# Tuning a minibinder against a bacterial kinase

The target is a kinase from Enterobacteriaceae, or possibly one domain of it. Its site combines an exposed β-strand near the N-terminus, the short helices on either side of that strand, and a neighboring helix rich in alanine and glycine.

Target sequence: MEWLEELQDVTPFIDFGPRIGDIPDALLARTMACRPLVSLNRQEAEIAAERFALSAEITTLGKQWQEKFAAPLIVRLDKEGAWYFSNDASGCIPAFPTQVVDTIGAGDSHAGGVLAGLASGLPLADAVLLGNAVASWVVGHRGGDCAPTREELLLAHKNV

Starting binder, 77 residues: MTLAELNPPPDDDPPPLRALVAALRRVGPVVVRPHPDYFELRLRPNRPGRRVEIIRVRVLRLEDGTPIPIFWFRPAR

The two are predicted to dock like this:
Amino acid sequence: MEWLEELQDVTPFIDFGPRIGDIPDALLARTMACRPLVSLNRQEAEIAAERFALSAEITTLGKQWQEKFAAPLIVRLDKEGAWYFSNDASGCIPAFPTQVVDTIGAGDSHAGGVLAGLASGLPLADAVLLGNAVASWVVGHRGGDCAPTREELLLAHKNV
Amino acid sequence: MTLAELNPPPDDDPPPLRALVAALRRVGPVVVRPHPDYFELRLRPNRPGRRVEIIRVRVLRLEDGTPIPIFWFRPAR
Repeated sequence: MEWLEELQDVTPFIDFGPRIGDIPDALLARTMACRPLVSLNRQEAEIAAERFALSAEITTLGKQWQEKFAAPLIVRLDKEGAWYFSNDASGCIPAFPTQVVDTIGAGDSHAGGVLAGLASGLPLADAVLLGNAVASWVVGHRGGDCAPTREELLLAHKNV
Repeated sequence: MTLAELNPPPDDDPPPLRALVAALRRVGPVVVRPHPDYFELRLRPNRPGRRVEIIRVRVLRLEDGTPIPIFWFRPAR
């Protein structure tokens, strides 16, 4: 665990997944002390809110998360899009309209889009938009491995 | 957790990251490079003059073996 605490001048990105309720308290506290960008779906956000004694209402949760951890947060809300919260700004980034075919891989694809955006220098809001675009393409195609091409992602980014 | 469990061969995607690496590869080429304590995901931007973006990942394992991948990077300038 010390390796994470030794990272300097970077913000770690973590998608805890469905096991967020099973992480030991001491390990979770040490992880959050590193001020990571955390991404949660709605159910995971409810579990995290209970564990940290925060509101499960998304906008209140985001404010309380900033106050408690001084760390950014993404809450993914499926067809309702995704919220982001940071010290400087917060907002809801709408989902791309799509006919849902298969939800397998949606969370990992969203994380991939966010990571690609942030690594390329996009601000958090635009990285979340890219995550929404990648996840939308994946859920609209069979097999969960039909991520959009670069051109399709650029068009989706432009239209939001 | 051994280094081999975290760092598969270069032409294999890491098992806990398969869907994420597939999503990154739809955006552009991704090369997975193992290191002693982490993996590098090297993104090749389509724009001339841009350096390769590097995402690093290391897996934190719970006592039951559940993988929690943790990513970090330095933004492009």

The binder's fourth strand pairs with the target strand, joining binder F71 to target F13 backbone to backbone, while its first helix lies against the target helix spanning D108 to S120. All structures and binding outcomes here come from computational prediction, not from measurement.

Each mutant is made from the working design, the best binder so far. Its edits are carried forward only if predicted affinity rises.

## R58→E + T66→I

Predicted affinity is far lower with R58→E + T66→I. Binder R58 originally rests against target W3, and binder T66 hydrogen-bonds to target R19. One edit reverses a charge and the other removes a hydroxyl. Either could matter, but the mutant has no reliable modelled placement to inspect.

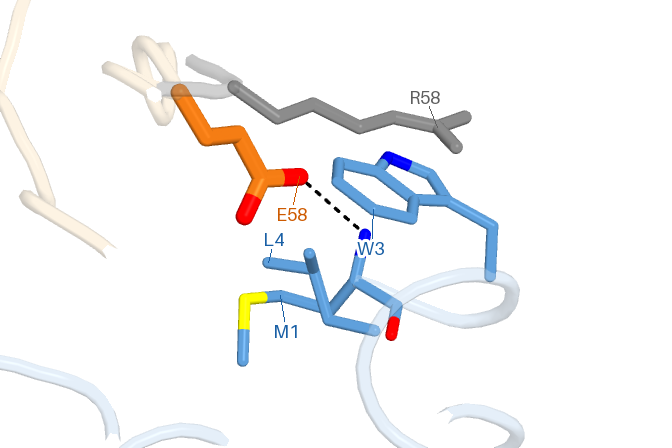
R58→E beside target M1, W3 and L4, with the old side chain gray, the new one orange and target residues blue. Here and below, any dashes link polar atoms that lie close in one sampled model; only those that persist from model to model count as bonds in the text.

## L24→E + R50→S + R58→K

These edits are predicted to diminish binding sharply, leaving the binder's position uncertain. Binder L24 covers target G112, where a glutamate would probably be costly to bury. Binder R50 has no stable contact to lose, while lysine at 58 keeps the charge but lacks arginine's flat end, which can stack on tryptophan.

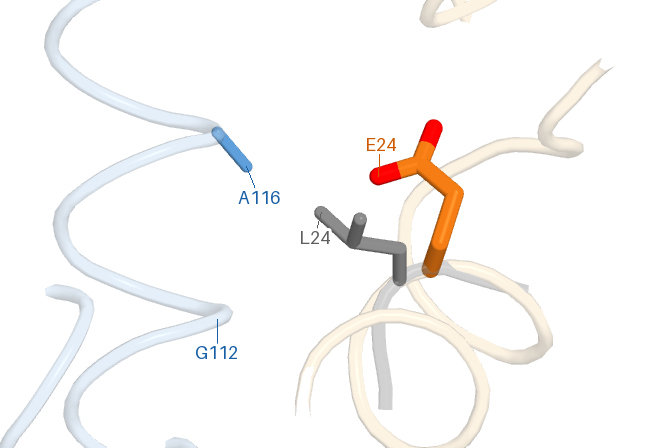
L24→E beside target G112 and A116.

## N46→E + R58→V

With N46→E + R58→V, predicted affinity is much lower, and no convincing complex forms. Binder N46 sits in a loop without a lasting target contact, so suspicion falls on valine, which may be too short to replace R58 against target W3.

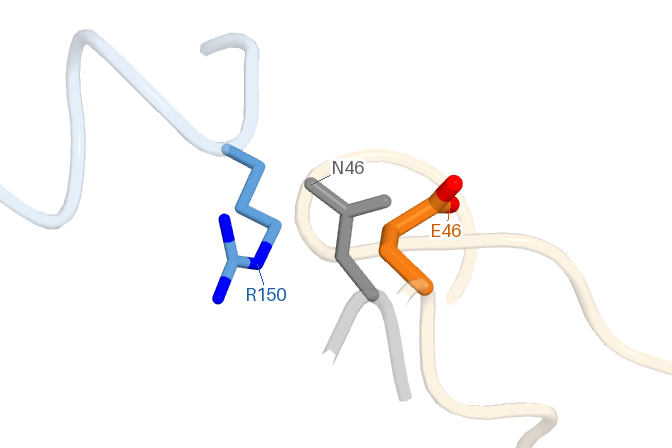
N46→E near target R150, with the mutant laid onto the working design's pose.

## A22→D + W72→L

Predicted affinity is lower for A22→D + W72→L. Binder position 22, on the first helix, makes no consistent contact in either form. On the fourth strand, leucine keeps tryptophan's contacts with target W3 and L7 but exchanges target V10 for P12. It may fill this hydrophobic patch less well than a ring.

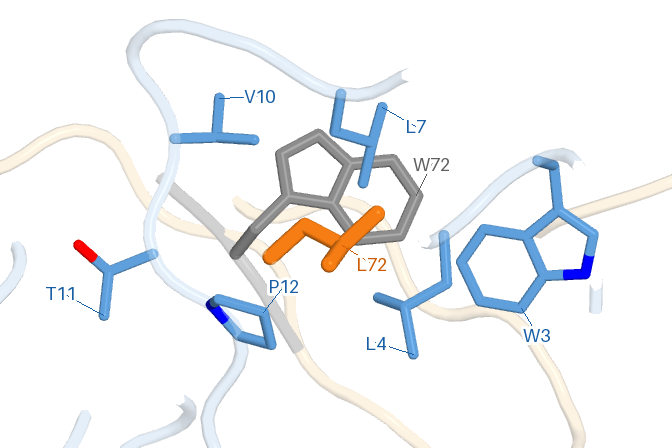
W72→L among target W3, L7, V10 and P12.

## L20→M + L43→P

This pair is predicted to diminish binding greatly, and the binder cannot be placed with confidence. In the working design, L20 meets target A111 and L115, and binder L43 meets target A116. Proline lacks a backbone NH and could disrupt the binder's second strand, though methionine may share the blame.

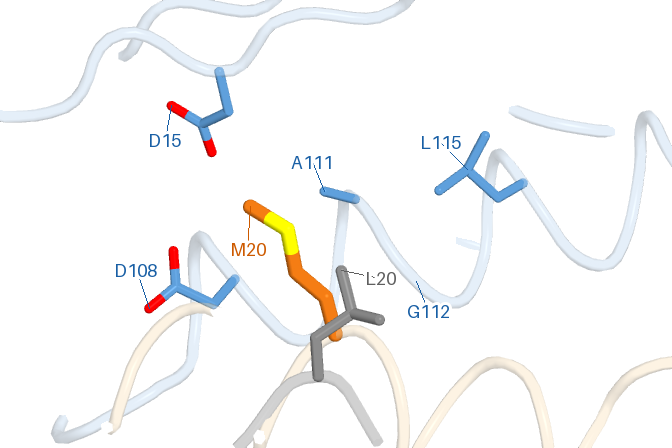
L20→M near target D108, A111, G112 and L115.

## N46→F + F71→H + F73→Y

The triple mutant has lower predicted affinity. Binder F46 gains contacts including target A116, L130 and R150, binder H71 keeps the pairing with target F13, and binder Y73 pairs with target T11 while leaving L115. Elsewhere, contacts with target M1 and F16 disappear. A polar histidine against hydrophobic target F13 and L115 may cost more than the additions return.

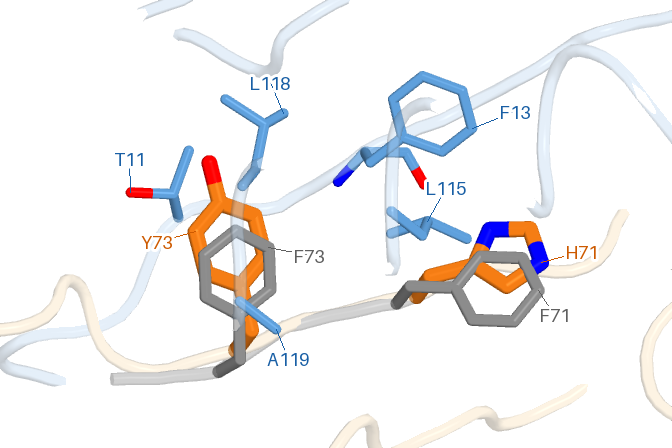
F73→Y and F71→H beside target T11, F13, L115 and L118.

## R58→M + F71→Y

Predicted affinity is far lower after R58→M + F71→Y. Methionine removes the positive charge beside target W3, and tyrosine adds a hydroxyl to the ring lying on target F13 and L115. With no trustworthy model of the complex, the cause stays open.

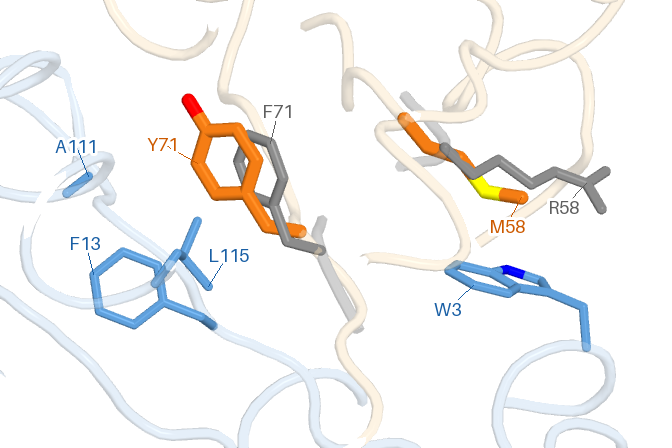
F71→Y and R58→M with target W3, F13, A111 and L115.

## A23→Q + R58→L

A23→Q + R58→L is predicted to diminish binding severely, with no dependable bound arrangement. Binder A23 sits against target S109, where the two helices may leave little room for glutamine. The mutant also gives up the arginine at target W3, so crowding is only one possible explanation.

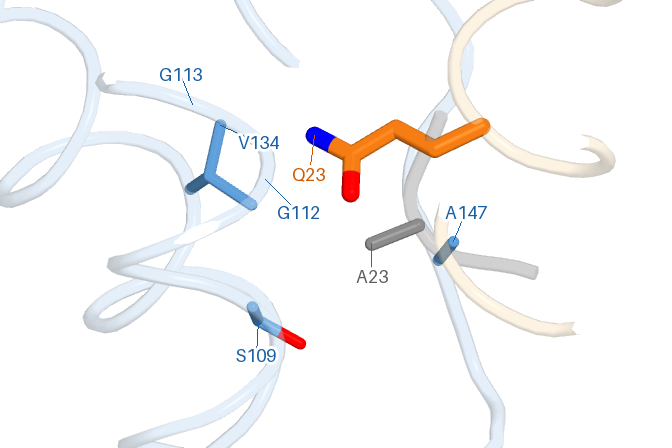
A23→Q facing target S109, G112 and G113.

## V27→M + L43→P + R58→Q

Here predicted affinity is much lower, and the docking is unresolved. Binder V27, on the first helix, only grazes target P148 and R150. Methionine's effect there is hard to judge, because it arrives with a proline in the second strand and the loss of binder R58.

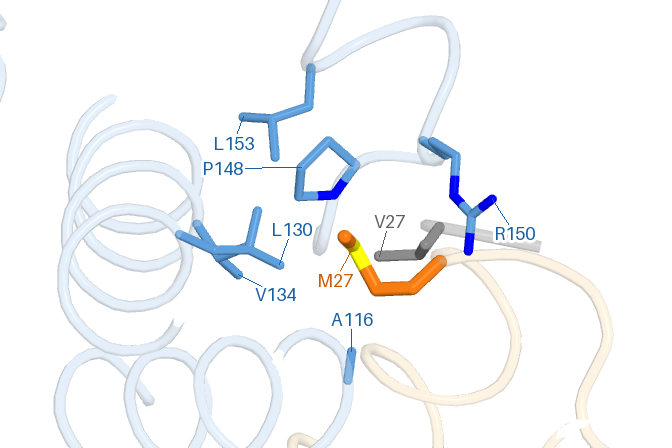
V27→M near target A116, L130, P148 and R150.

## I68→L + F71→Q

These fourth-strand edits are predicted to diminish binding. Binder L68 holds on to target F16 but loses target I23. Binder Q71 still pairs with target F13 and touches target L115, but offers a polar amide in place of a ring. Backbone pairing seems to need hydrophobic side chains in support.

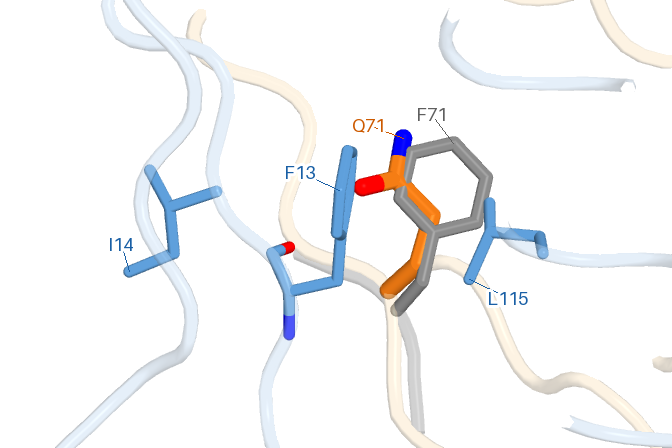
F71→Q beside target F13, I14 and L115.

## V27→I + N46→Q + D64→Q

Predicted affinity is lower for this combination. Binder I27 merely brushes target A116, and binder Q46, like the asparagine before it, finds no regular partner. The clearest change is in a loop, where binder D64 forms a salt bridge with target R19 and neutral glutamine lets go. That loss is a plausible cause.

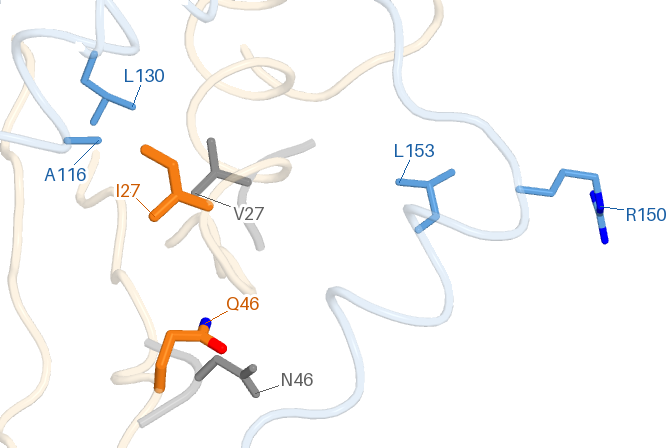
V27→I and N46→Q near target A116, L130, R150 and L153.

## A4→P + L24→M

A4→P + L24→M is predicted to boost binding, and both edits enter the working design. Binder position 4 has no persistent target contact before or after. Binder M24 still covers target G112 and now reaches A116, suggesting that a longer, flexible, nonpolar chain suits this shallow helix face. Binder R26 also moves from target A147 to W137. Neither edit is tested alone.

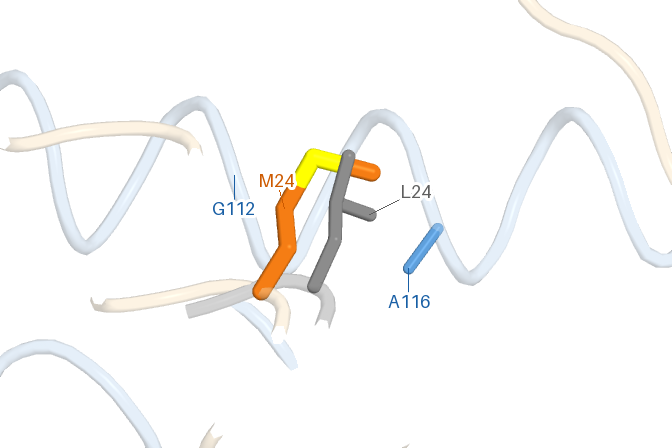
L24→M against target G112 and A116.

## A19→F + I70→V + W72→F

Against the new working design, predicted affinity is lower. Binder F19 spreads from target D108 onto residues including I104 and G105. The shorter binder V70 loses target L4, while binder F72 adds target L4 and P12. However, binder M24 leaves target A116 and binder R26 leaves target W137, so the bulk at 19 may be displacing the helix.

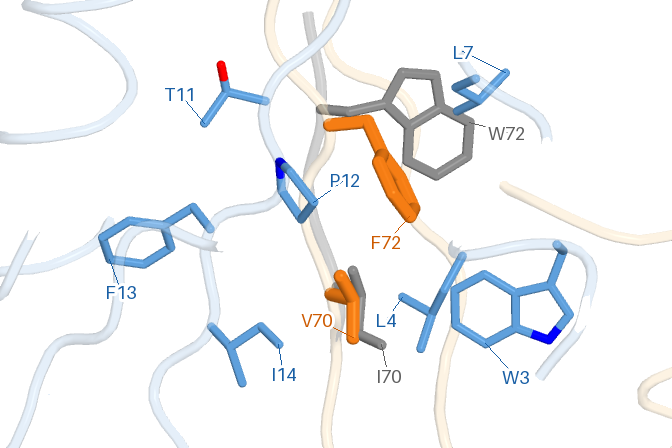
W72→F and I70→V among target W3, L4, L7, P12 and I14.

## R47→P + R50→L

These loop edits are predicted to diminish binding strongly, and no credible complex emerges. Binder R47 only skims target E151 and L155, and binder R50 sits near the like charge of target K158. Those contacts do not explain the drop; a change in loop shape might.

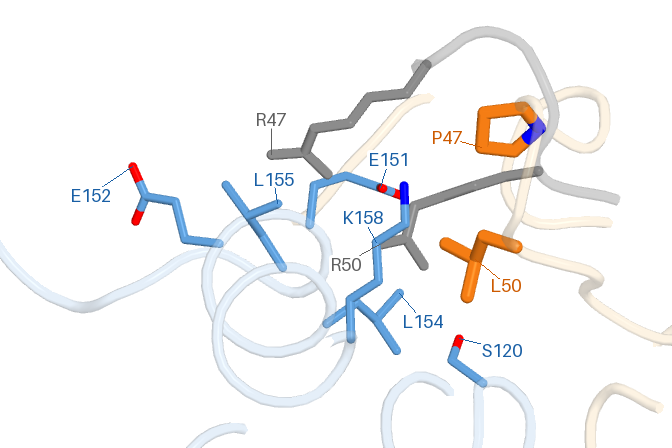
R50→L and R47→P near target E151, L155 and K158, with the mutant laid onto the working design's pose.

## V27→I + L43→F

Predicted affinity is higher with V27→I + L43→F, and both edits are kept. By this stage binder V27 touches target A116, L130 and R150; isoleucine exchanges R150 for hydrophobic target V134. Binder F43 keeps target A116 and trades target R150 for A119.

The binder also shifts, bringing its P45 and R47 onto target S120, although its M24 and I55 lose some contacts. The larger nonpolar pair may fit better around the target's alanines. Since V27→I also appeared in a discarded mutant, any benefit from it can evidently be outweighed or depends on context.

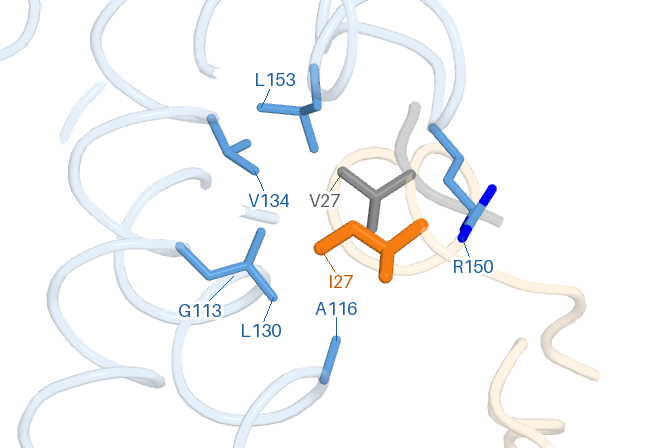
V27→I among target G113, A116, L130 and V134.

## I27→M + N46→G + P75→I

This mutant's predicted affinity is far lower. Binder M27 reaches target L153 instead of V134, binder G46 all but loses the contact N46 now makes with target R150, and binder I75 gives up proline's contact with target V10. Adding glycine and removing proline could also loosen both loops, which may help explain the size of the drop.

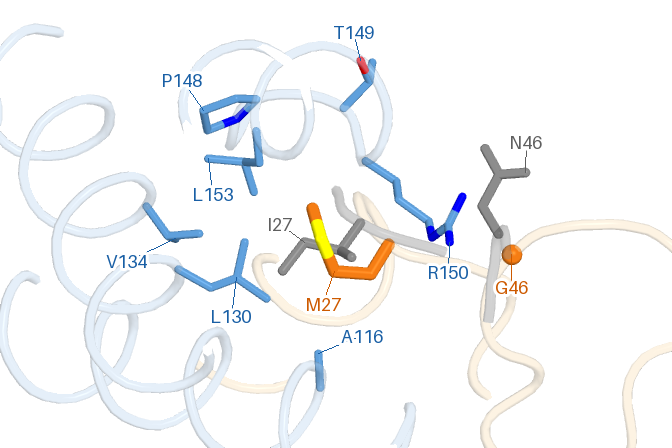
I27→M and N46→G near target L130, V134, R150 and L153.

## A19→F + L20→P

Together, A19→F + L20→P are predicted to diminish binding. Binder F19 again reaches target I104 and G105. Binder P20, however, touches only target D108, abandoning leucine's patch on target A111, G112 and L115. Proline may also distort the first helix.

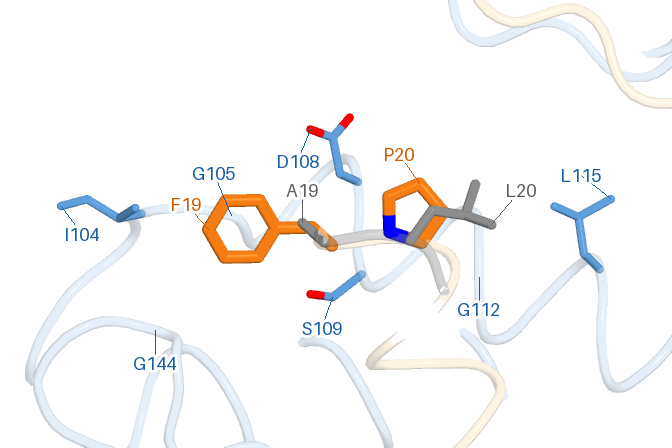
A19→F and L20→P beside target I104, G105, D108, G112 and L115.

## P16→D + W72→F + F73→Y

These edits are predicted to boost binding, and all three join the working design. Binder F72 keeps target L7 and V10 and swaps target W3 for P12. Binder Y73 retains target L118, leaves A119, and gains target F13, L115 and a backbone hydrogen bond with T11. Binder position 16 makes no sustained contact either way, though aspartate could stabilize the start of the first helix.

Both aromatic edits appeared earlier in mutants with lower predicted affinity. They may work best together, or their former companions may have masked a benefit.

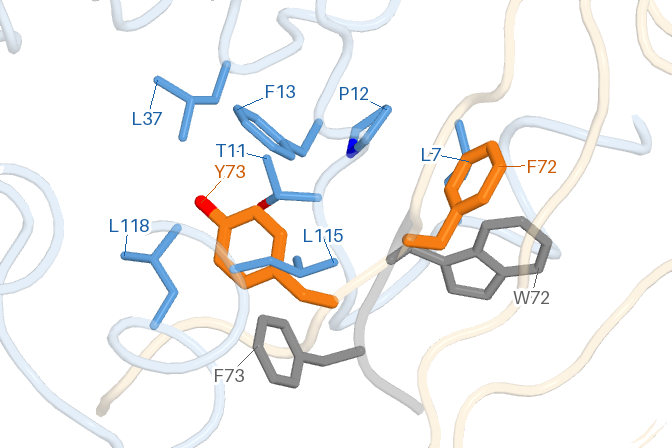
F73→Y and W72→F among target L7, T11, P12, F13, L115 and L118.

## D64→P + F71→Y

Predicted affinity is lower with D64→P + F71→Y. Binder P64 replaces the salt bridge to target R19 with a backbone hydrogen bond, and binder T66 loses its own bond to that arginine. Binder Y71 keeps phenylalanine's contacts, so the changes around target R19 are the more visible explanation, though the added hydroxyl may also cost something.

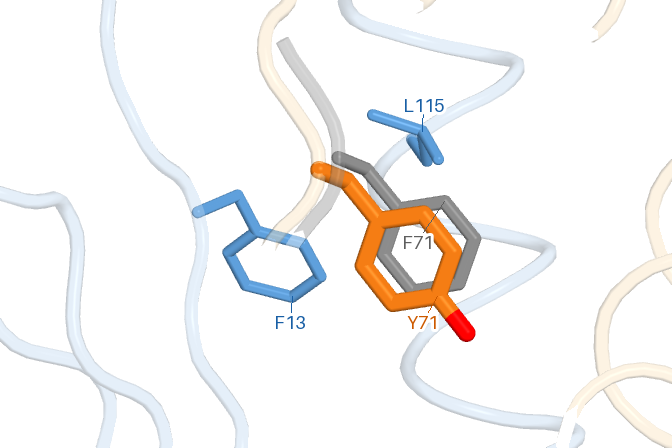
F71→Y against target F13 and L115.

## The final design: A4→P + P16→D + L24→M + V27→I + L43→F + W72→F + F73→Y

The best design overall carries these seven edits. Its predicted affinity is far higher than the starting binder's, and its interface is modelled with confidence.

Final sequence: MTLPELNPPPDDDPPDLRALVAAMRRIGPVVVRPHPDYFELRFRPNRPGRRVEIIRVRVLRLEDGTPIPIFFYRPAR

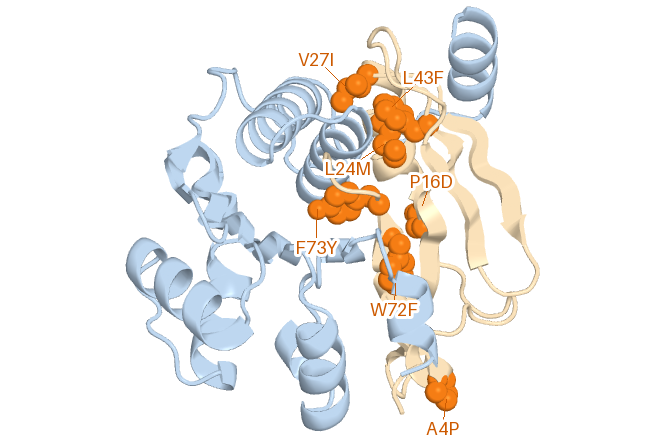
The final complex, with the target pale blue, the binder pale orange and side chains that differ from the start as orange spheres.

## What this target wants from a binder

The predictions favor a binder strand that pairs with target T11 and F13 and covers the surrounding hydrophobic surface. Binder I70 and F72 lie over target L7, V10, P12 and I14, while binder F71 and Y73 link target F13 to L115. Every mutant with a more polar residue at binder 71 has lower predicted affinity.

Along the target helix, the predictions favor nonpolar side chains: a small binder A23, with larger L20, M24, I27 and F43 covering the target's glycines and alanines from A111 to A119.

At the edges, they favor complementary polar groups. Binder D64 and T66 hold target R19, and binder R58, initially against target W3, ends in a salt bridge with target E6. Predicted affinity is far lower in every mutant that replaces R58, even with lysine.

Because edits always come in groups, these preferences are inferences. On that evidence, the predictions favor keeping binder R58, D64 and F71, and avoiding proline at 20, 43 or 47, bulk at 19 or 23, charge at 24, and methionine at 27.